Side-chain swaps in a nanobody modelled against DNA replication protein gp18

The target is DNA replication protein gp18 from Enterobacteriaceae, possibly one domain of it: MRNLTPRQKGTNPRARQTNPRSTVPAFDRERFKETWNCKAKRLGMPTIRSITTSTENGIKRLWSSYLKQCKELGKEPRDIDSILNGYIEHGYQPTQWALGGNPEGKVYGIDTALTQKKIDEILGAGS

The starting nanobody, numbered sequentially like the target, is: QVQLQESGGGLVQAGGSLRLSCAASGRTSSIAIMGWFRQAPGKEREFVAAVIWASNLTYNADSVKGRFTISRDNAKNTVSLQMNSLKPEDTAVYYCAARELSDGSGESKPYWGQGTQVTVSS

Modelled complex:
């Protein structure tokens, strides 16, 4: 019931335009990719060439969680680019598990950084 | 592709030390992480230690922290595992692993060496 459940309601404090599938404001997609890829090269994590549907959903989770936190704390939201890029550069710290310290030696990338669990840990710790 | 050659395994007394080496050859310029895993009979393979090539940061499993040290030799594309204060529980086949820098948003699989046996006798 996608068309009837998620509504474009005025919970966006800046009254920004959203795309038809999302309430996420427009953001600088190339800057976001560069921020991730710079960190990924430094830490040996996979880089990205594009923002896939999976990564889009992770960005939605992050933004929605941030807005909820702002509302609960009575804060005005900052711009989305500051939040997304700050989360990547300053918030996310990969674990040993994510860097290959698991039985399969698998190294995890951006979609692990954008899981709801990781978002909750990072936003909860920082404010 | 990347080929990995382990060396330095063997039999050692409990409390002793052993140094493993792993040399990478082939398309080594794309290596992002190298490390060591081990597998004892009847057990699942477990992580031991790794080094991130670009930053030289290292990580160790809790079970070997303080006893094992991974290091790299930039000039030779080699990682070594210094294993001190060895215990019978460290007995396993030790595998070198290397991961290339991936340009996808998903996972990357490691290259594995053939393994080298380490046996710690009491």
């Amino acid at each position: 019931m996608r068309n009837l459940t998620p509504r474009q309601k005025g919970t966006n404090p800046r009254a920004r335009q959203t795309n038809p599938r999302s309430t996420v404001p427009a953001f600088d997609r190339e800057r976001f990719k560069e921020t991730w890829n710079c960190k990924a090269k430094r830490l040996g994590m996979p880089t990205i060439r594009s923002i896939t549907t999976s990564t889009e959903n992770g960005i939605k989770r992050l933004w929605s969680s941030y807005l909820k936190q702002c509302k609960e704390l009575g804060k005005e939201p900052r711009d989305i680019d500051s939040i997304l890029n700050g989360y990547i550069e300053h918030g996310y710290q990969p674990t040993q598990w994510a860097l290959g310290g698991n039985p399969e030696g698998k190294v995890y990338g951006i979609d692990t950084a954008l899981t709801q669990k990781k978002i909750d840990e990072i936003l909860g710790a920082g404010s | 592709q990347v080929q990995l050659q382990e060396s330095g395994g063997g039999l050692v007394q409990a409390g002793g030390s052993l140094r493993l080496s792993c040399a990478a050859s082939g398309r080594t310029s794309s290596i992002a992480i190298m490390g060591w895993f081990r597998q004892a009979p009847g057990k699942e393979r477990e992580f031991v230690a790794a080094v991130i090539w670009a930053s030289n940061l290292t990580y160790n499993a809790d079970s070997v922290k303080g006893r094992f040290t991974i290091s790299r030799d930039n000039a030779k594309n080699t990682v070594s595992l210094q294993m001190n204060s060895l215990k019978p529980e460290d007995t396993a086949v030790y595998y070198c692993a290397a991961r290339e820098l991936s340009d996808g948003s998903g996972e990357s699989k490691p290259y594995w060496g053939q393994g080298t046996q380490v046996t710690v006798s009491s």

All structures and binding effects described here are computed predictions, and none has been tested by experiment.

1. The first design combines Ile33Tyr in the binder's CDR1 with Ile52Arg in CDR2, and predicted binding is weaker. In the starting nanobody, Ile33 rests against target Gly44 and Ile52 against target Leu43. With both replaced, the model finds no reliable binding arrangement. A larger ring and a long, charged chain may fit poorly on this nonpolar patch, though their effects cannot be separated. The starting nanobody remains the incumbent, the best design so far.

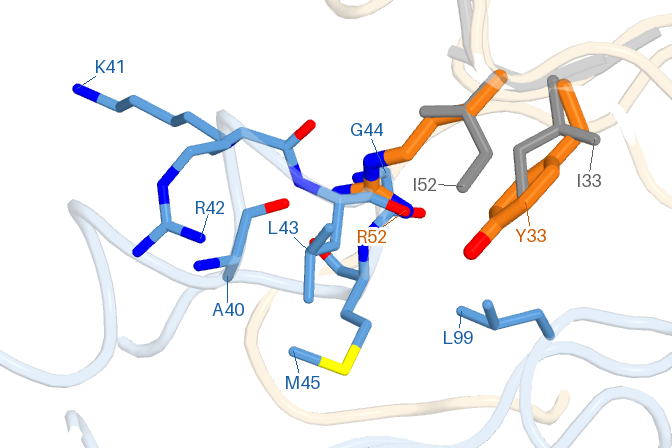
Ile33Tyr and Ile52Arg, overlaid on the earlier pose near target Arg42, Leu43 and Gly44, with old side chains in gray, new ones in orange and target residues in blue. Here and below, any dashes link polar atoms that lie close in one sampled model; some don't hold up in repeat predictions, and the text doesn't count them.

2. Tyr59Phe, in CDR2, gives a predicted gain. Both rings lie against target Gln96 and Leu99, so the swap removes a hydroxyl while keeping the same partners. The site probably favors a plain hydrophobic ring, since a hydroxyl is costly to shield from water unless it finds a hydrogen bond. Phe59 is carried forward.

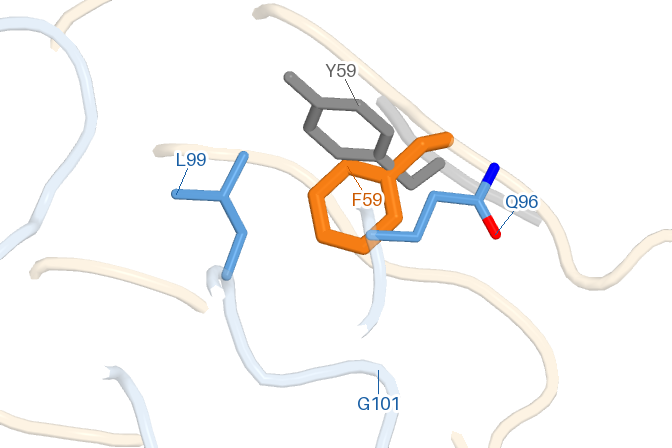
Tyr59Phe beside target Gln96, Leu99 and Gly101.

3. Asp103Glu and Glu107Gly, both in CDR3, are together predicted to strengthen binding. Asp103 forms a salt bridge with target Arg49, and the longer Glu103 keeps it while also packing against that arginine. Glu107 leans on target Tyr108 in the incumbent, whereas Gly107 only grazes target Pro46 and the stretch from Lys106 to Gly109. Better reach at 103 or a less crowded loop at 107 could account for the gain. Both swaps join the incumbent.

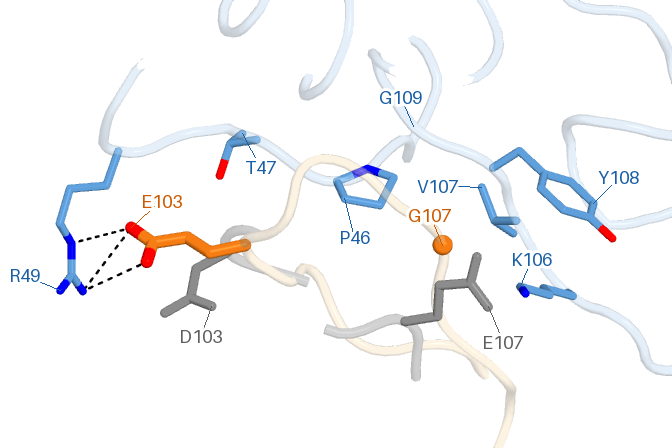
Asp103Glu and Glu107Gly with target Arg49, Pro46 and Lys106 to Gly109.

4. With Ile52Leu and Gly107Asp, the nanobody is less likely to bind, by the model. Leu52 still touches target Leu43, and Asp107 gains packing and a salt bridge with target Lys106, but binder Ser55 loses its hydrogen bond to the backbone of target Arg42. The altered branching at 52 may shift CDR2, or CDR3 may need the flexibility of glycine. Either way, a new salt bridge does not ensure a better design, and the incumbent stays.

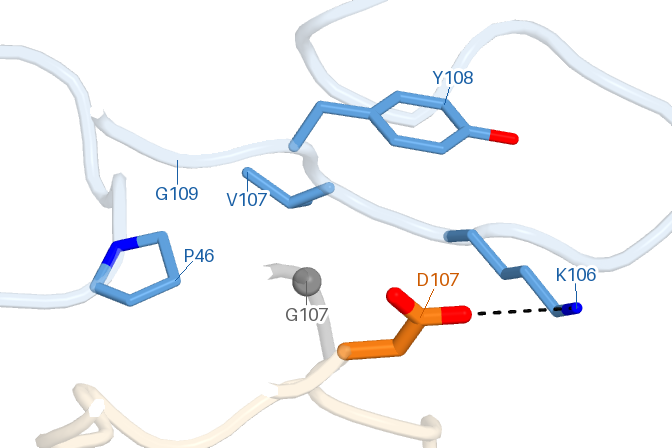
Gly107Asp near target Lys106, Val107 and Tyr108.

5. Ile33Lys with Phe59Trp brings a large predicted loss. Lys33 trades the contact with target Gly44 for a hydrogen bond to the backbone of target Leu99. Trp59, despite its larger surface, only brushes target Gln96 and Leu99, where phenylalanine sits snugly. The new polar bond seems a poor exchange for close packing at these positions, and neither swap is kept.

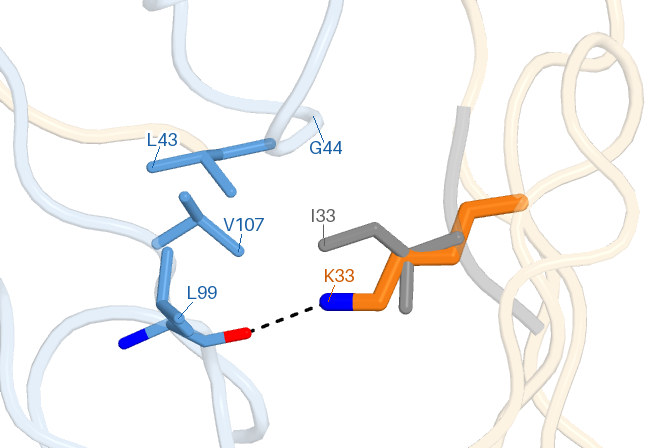
Ile33Lys among target Leu43, Gly44, Leu99 and Val107.

6. Predicted binding is much weaker after Glu103Trp and Gly104Leu. In the incumbent, Glu103 pairs with target Arg49 and Gly104 hydrogen-bonds backbone to backbone with target Thr47; the variant has no dependable modelled pose. Tryptophan cannot form the salt bridge, and leucine adds bulk where the two main chains meet, so either could be responsible. Both are discarded.

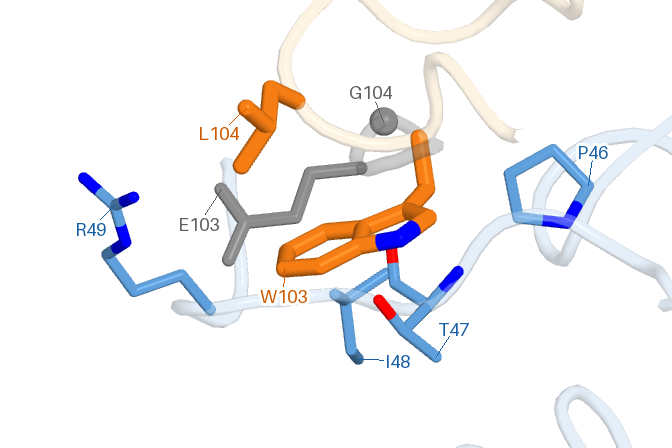
Glu103Trp and Gly104Leu, overlaid on the earlier pose beside target Pro46 to Arg49.

7. Ile52Tyr alone is predicted to weaken binding greatly. Isoleucine packs against target Leu43, but with tyrosine the model cannot place the nanobody with confidence. Because this swap is isolated, it points directly to position 52 as sensitive, probably to side-chain size and shape. Ile52 is retained.

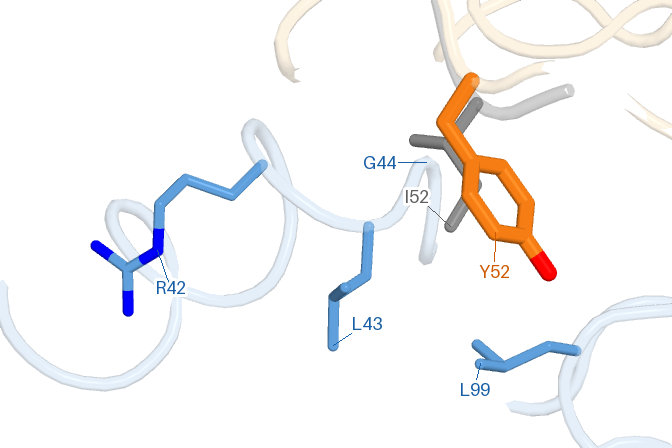
Ile52Tyr near target Arg42, Leu43, Gly44 and Leu99.

8. Arg99Phe, in CDR3, produces a predicted loss. The incumbent's Arg99 donates a hydrogen bond to the backbone of target Gly44 and lies against target Val107. Phenylalanine gives up the bond, keeps the valine contact and also reaches target Gly100 and Gly105. Touching more residues is evidently not enough, perhaps because a rigid ring fits this space awkwardly. The incumbent is unchanged.

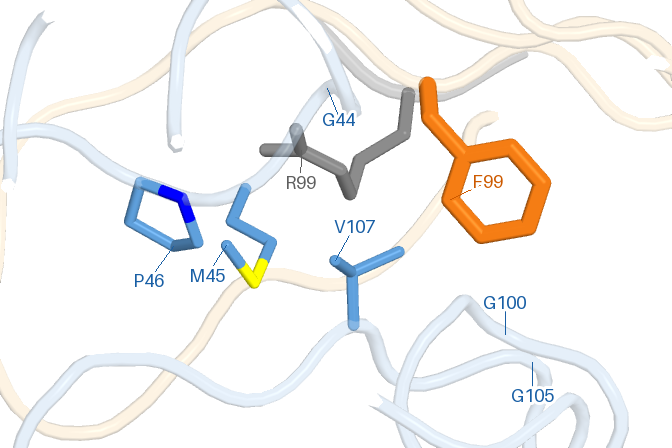
Arg99Phe among target Gly44, Gly100, Gly105 and Val107.

9. The CDR3 pair Ser102Glu and Pro110Val makes binding less likely, by the model. Glu102 preserves the main-chain hydrogen bonds to target Thr47 and adds packing on target Pro46. Val110, however, only skims target Glu104 and Gly105, whereas proline rests firmly on Gly105. Binder Ser105 also loses its hydrogen bond to target Asp111, and binder Ser108 its backbone bond to target Val107. These wider losses suggest a displaced loop, possibly from removing the rigid proline. Neither swap is adopted.

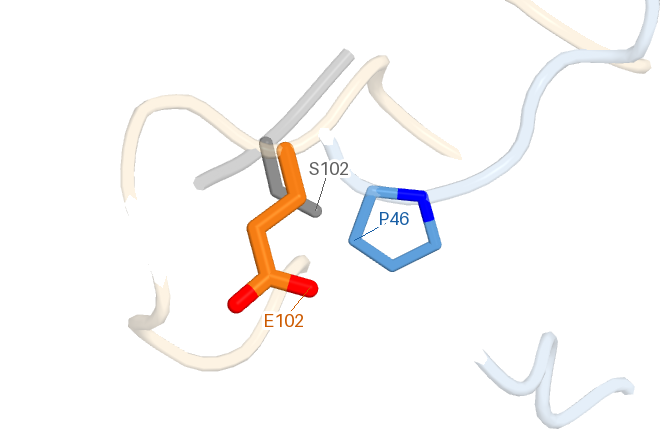
Ser102Glu beside target Pro46.

10. Ser55Tyr in CDR2, combined with Arg99Leu, leaves predicted binding far weaker. Tyr55 packs against target Arg42 in place of serine's hydrogen bond to its backbone. Leu99 of the binder keeps contact with target Val107 but cannot bond to target Gly44. The lost bonds, the bulk of tyrosine or the shape of leucine could each contribute, and the incumbent stands.

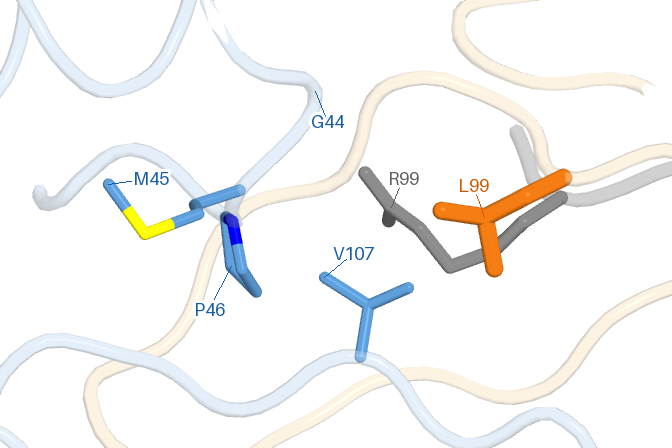
Arg99Leu near target Gly44, Met45, Pro46 and Val107.

11. Ser55Thr leaves predicted binding essentially unchanged. Threonine packs against target Arg42 and no longer makes serine's hydrogen bond to that residue's backbone. The bond therefore appears replaceable by contact from a small side chain. With no clear advantage to the swap, the incumbent keeps Ser55.

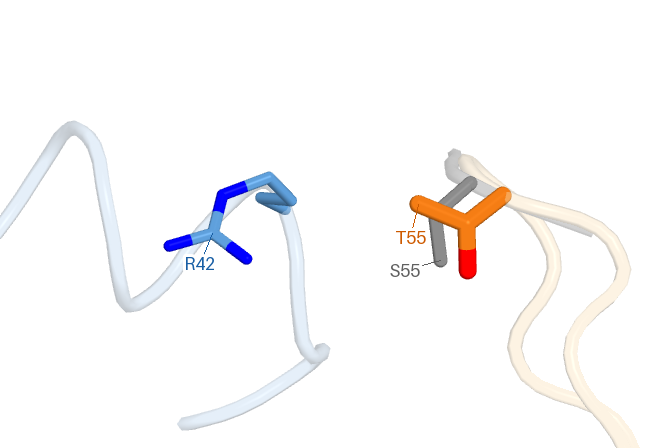
Ser55Thr beside target Arg42.

12. A large predicted loss follows Ile33Arg and Gly104Leu. The incumbent touches target Gly44 through Ile33 and bonds to the backbone of target Thr47 through Gly104, while the variant yields no trustworthy pose. Every design so far that enlarges either residue has fared worse, which suggests tight spaces, although neither position has been changed alone. Both swaps are dropped.

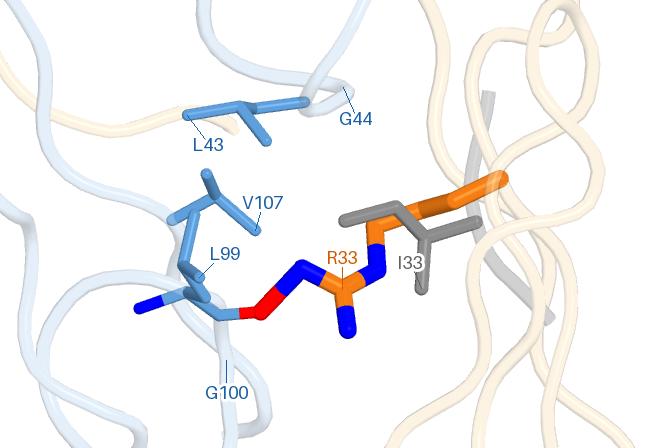
Ile33Arg near target Leu43, Gly44, Leu99 and Val107.

13. Arg99Ile and Ser108Thr, both in CDR3, yield a predicted gain. Ile99 keeps the packing on target Val107 without arginine's bond to target Gly44, and Thr108 retains serine's backbone hydrogen bond to target Val107. Framework Glu44 of the binder loses its contact with target Pro103. The contacts do not explain the gain. One possibility is that these β-branched residues, which fork close to the main chain, steady an extended loop. Both are carried forward.

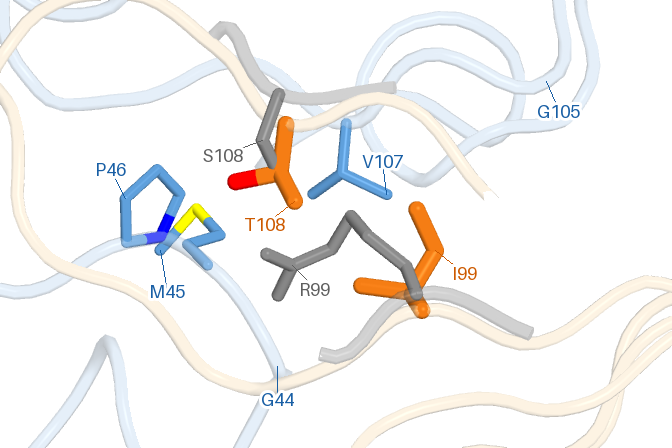
Arg99Ile and Ser108Thr with target Gly44, Pro46, Gly105 and Val107.

14. Ile99Val with Pro110Leu is predicted to weaken binding sharply. The local partners persist, with Val99 on target Val107 and Leu110 on target Gly105. Elsewhere in CDR3, however, Ser102 loses its hydrogen bonds to target Thr47, and Ser105 loses its backbone bond to target Ile110. As in design 9, replacing the proline coincides with broken bonds along the loop, although the shorter valine may share responsibility. The incumbent keeps Ile99 and Pro110.

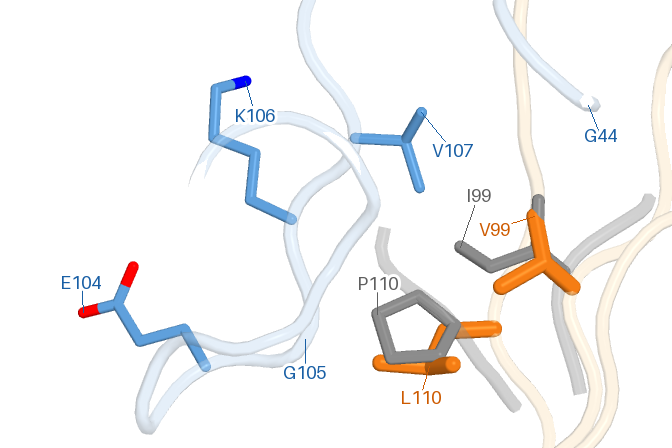
Pro110Leu and Ile99Val near target Gly44 and Glu104 to Val107.

15. Predicted binding is stronger with Ser55Val in CDR2 and Lys109Thr in CDR3. Ser55 makes only glancing contact with target Arg42 in this incumbent, and valine packs against it. Lys109 has no consistent partner, whereas Thr109 settles against target Lys106, perhaps helped by removing a positive charge near that lysine. Binder Asn60 loses its backbone hydrogen bond to target Gln96, but the added packing may outweigh this. Both swaps are kept, with their separate contributions unknown.

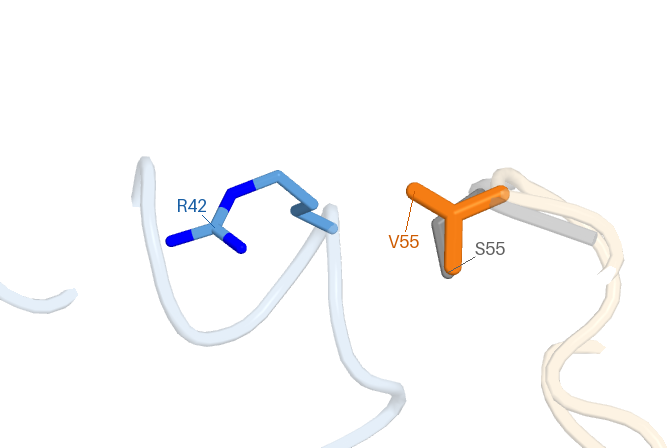
Ser55Val beside target Arg42.

The best design overall is design 15, which carries Ser55Val, Tyr59Phe, Arg99Ile, Asp103Glu, Glu107Gly, Ser108Thr and Lys109Thr. Its interface is modelled with confidence, and its predicted binding is far stronger than that of the starting nanobody.

Its sequence is: QVQLQESGGGLVQAGGSLRLSCAASGRTSSIAIMGWFRQAPGKEREFVAAVIWAVNLTFNADSVKGRFTISRDNAKNTVSLQMNSLKPEDTAVYYCAAIELSEGSGGTTPYWGQGTQVTVSS

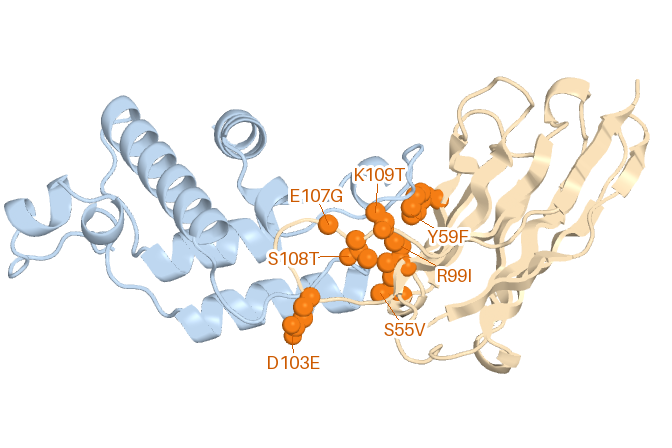
The final complex, with the target in pale blue, the binder in pale orange and the side chains that differ from the start as orange spheres.

Against this target, the predictions favor a CDR3 that pairs main chain to main chain. Binder Ser102 and Gly104 bond to target Thr47, while binder Ser105, Gly106 and Thr108 bond along target Val107 to Asp111. The favored loop keeps glycine at 104 and 107 and proline at 110. It places Glu103 against target Arg49, Ile99 against target Val107 and the small, neutral Thr109 against target Lys106.

Around this loop, the predictions favor closely fitting nonpolar side chains: Ile33 on target Gly44, Ile52 on target Leu43, Val55 on target Arg42, and Phe59 on target Gln96 and Leu99. Framework residues Phe37, Glu44, Arg45 and Phe47, never varied, meet the target loop from Gly101 to Gly105.

The predictions argue against aromatic rings at binder positions 52 and 99. More tentatively, since the evidence comes from paired swaps, they disfavor large or charged residues at 33, bulk at 55, 103 and 104, tryptophan at 59 and replacement of Pro110. An added salt bridge or contact appears to be worth little if the surrounding fit is disturbed.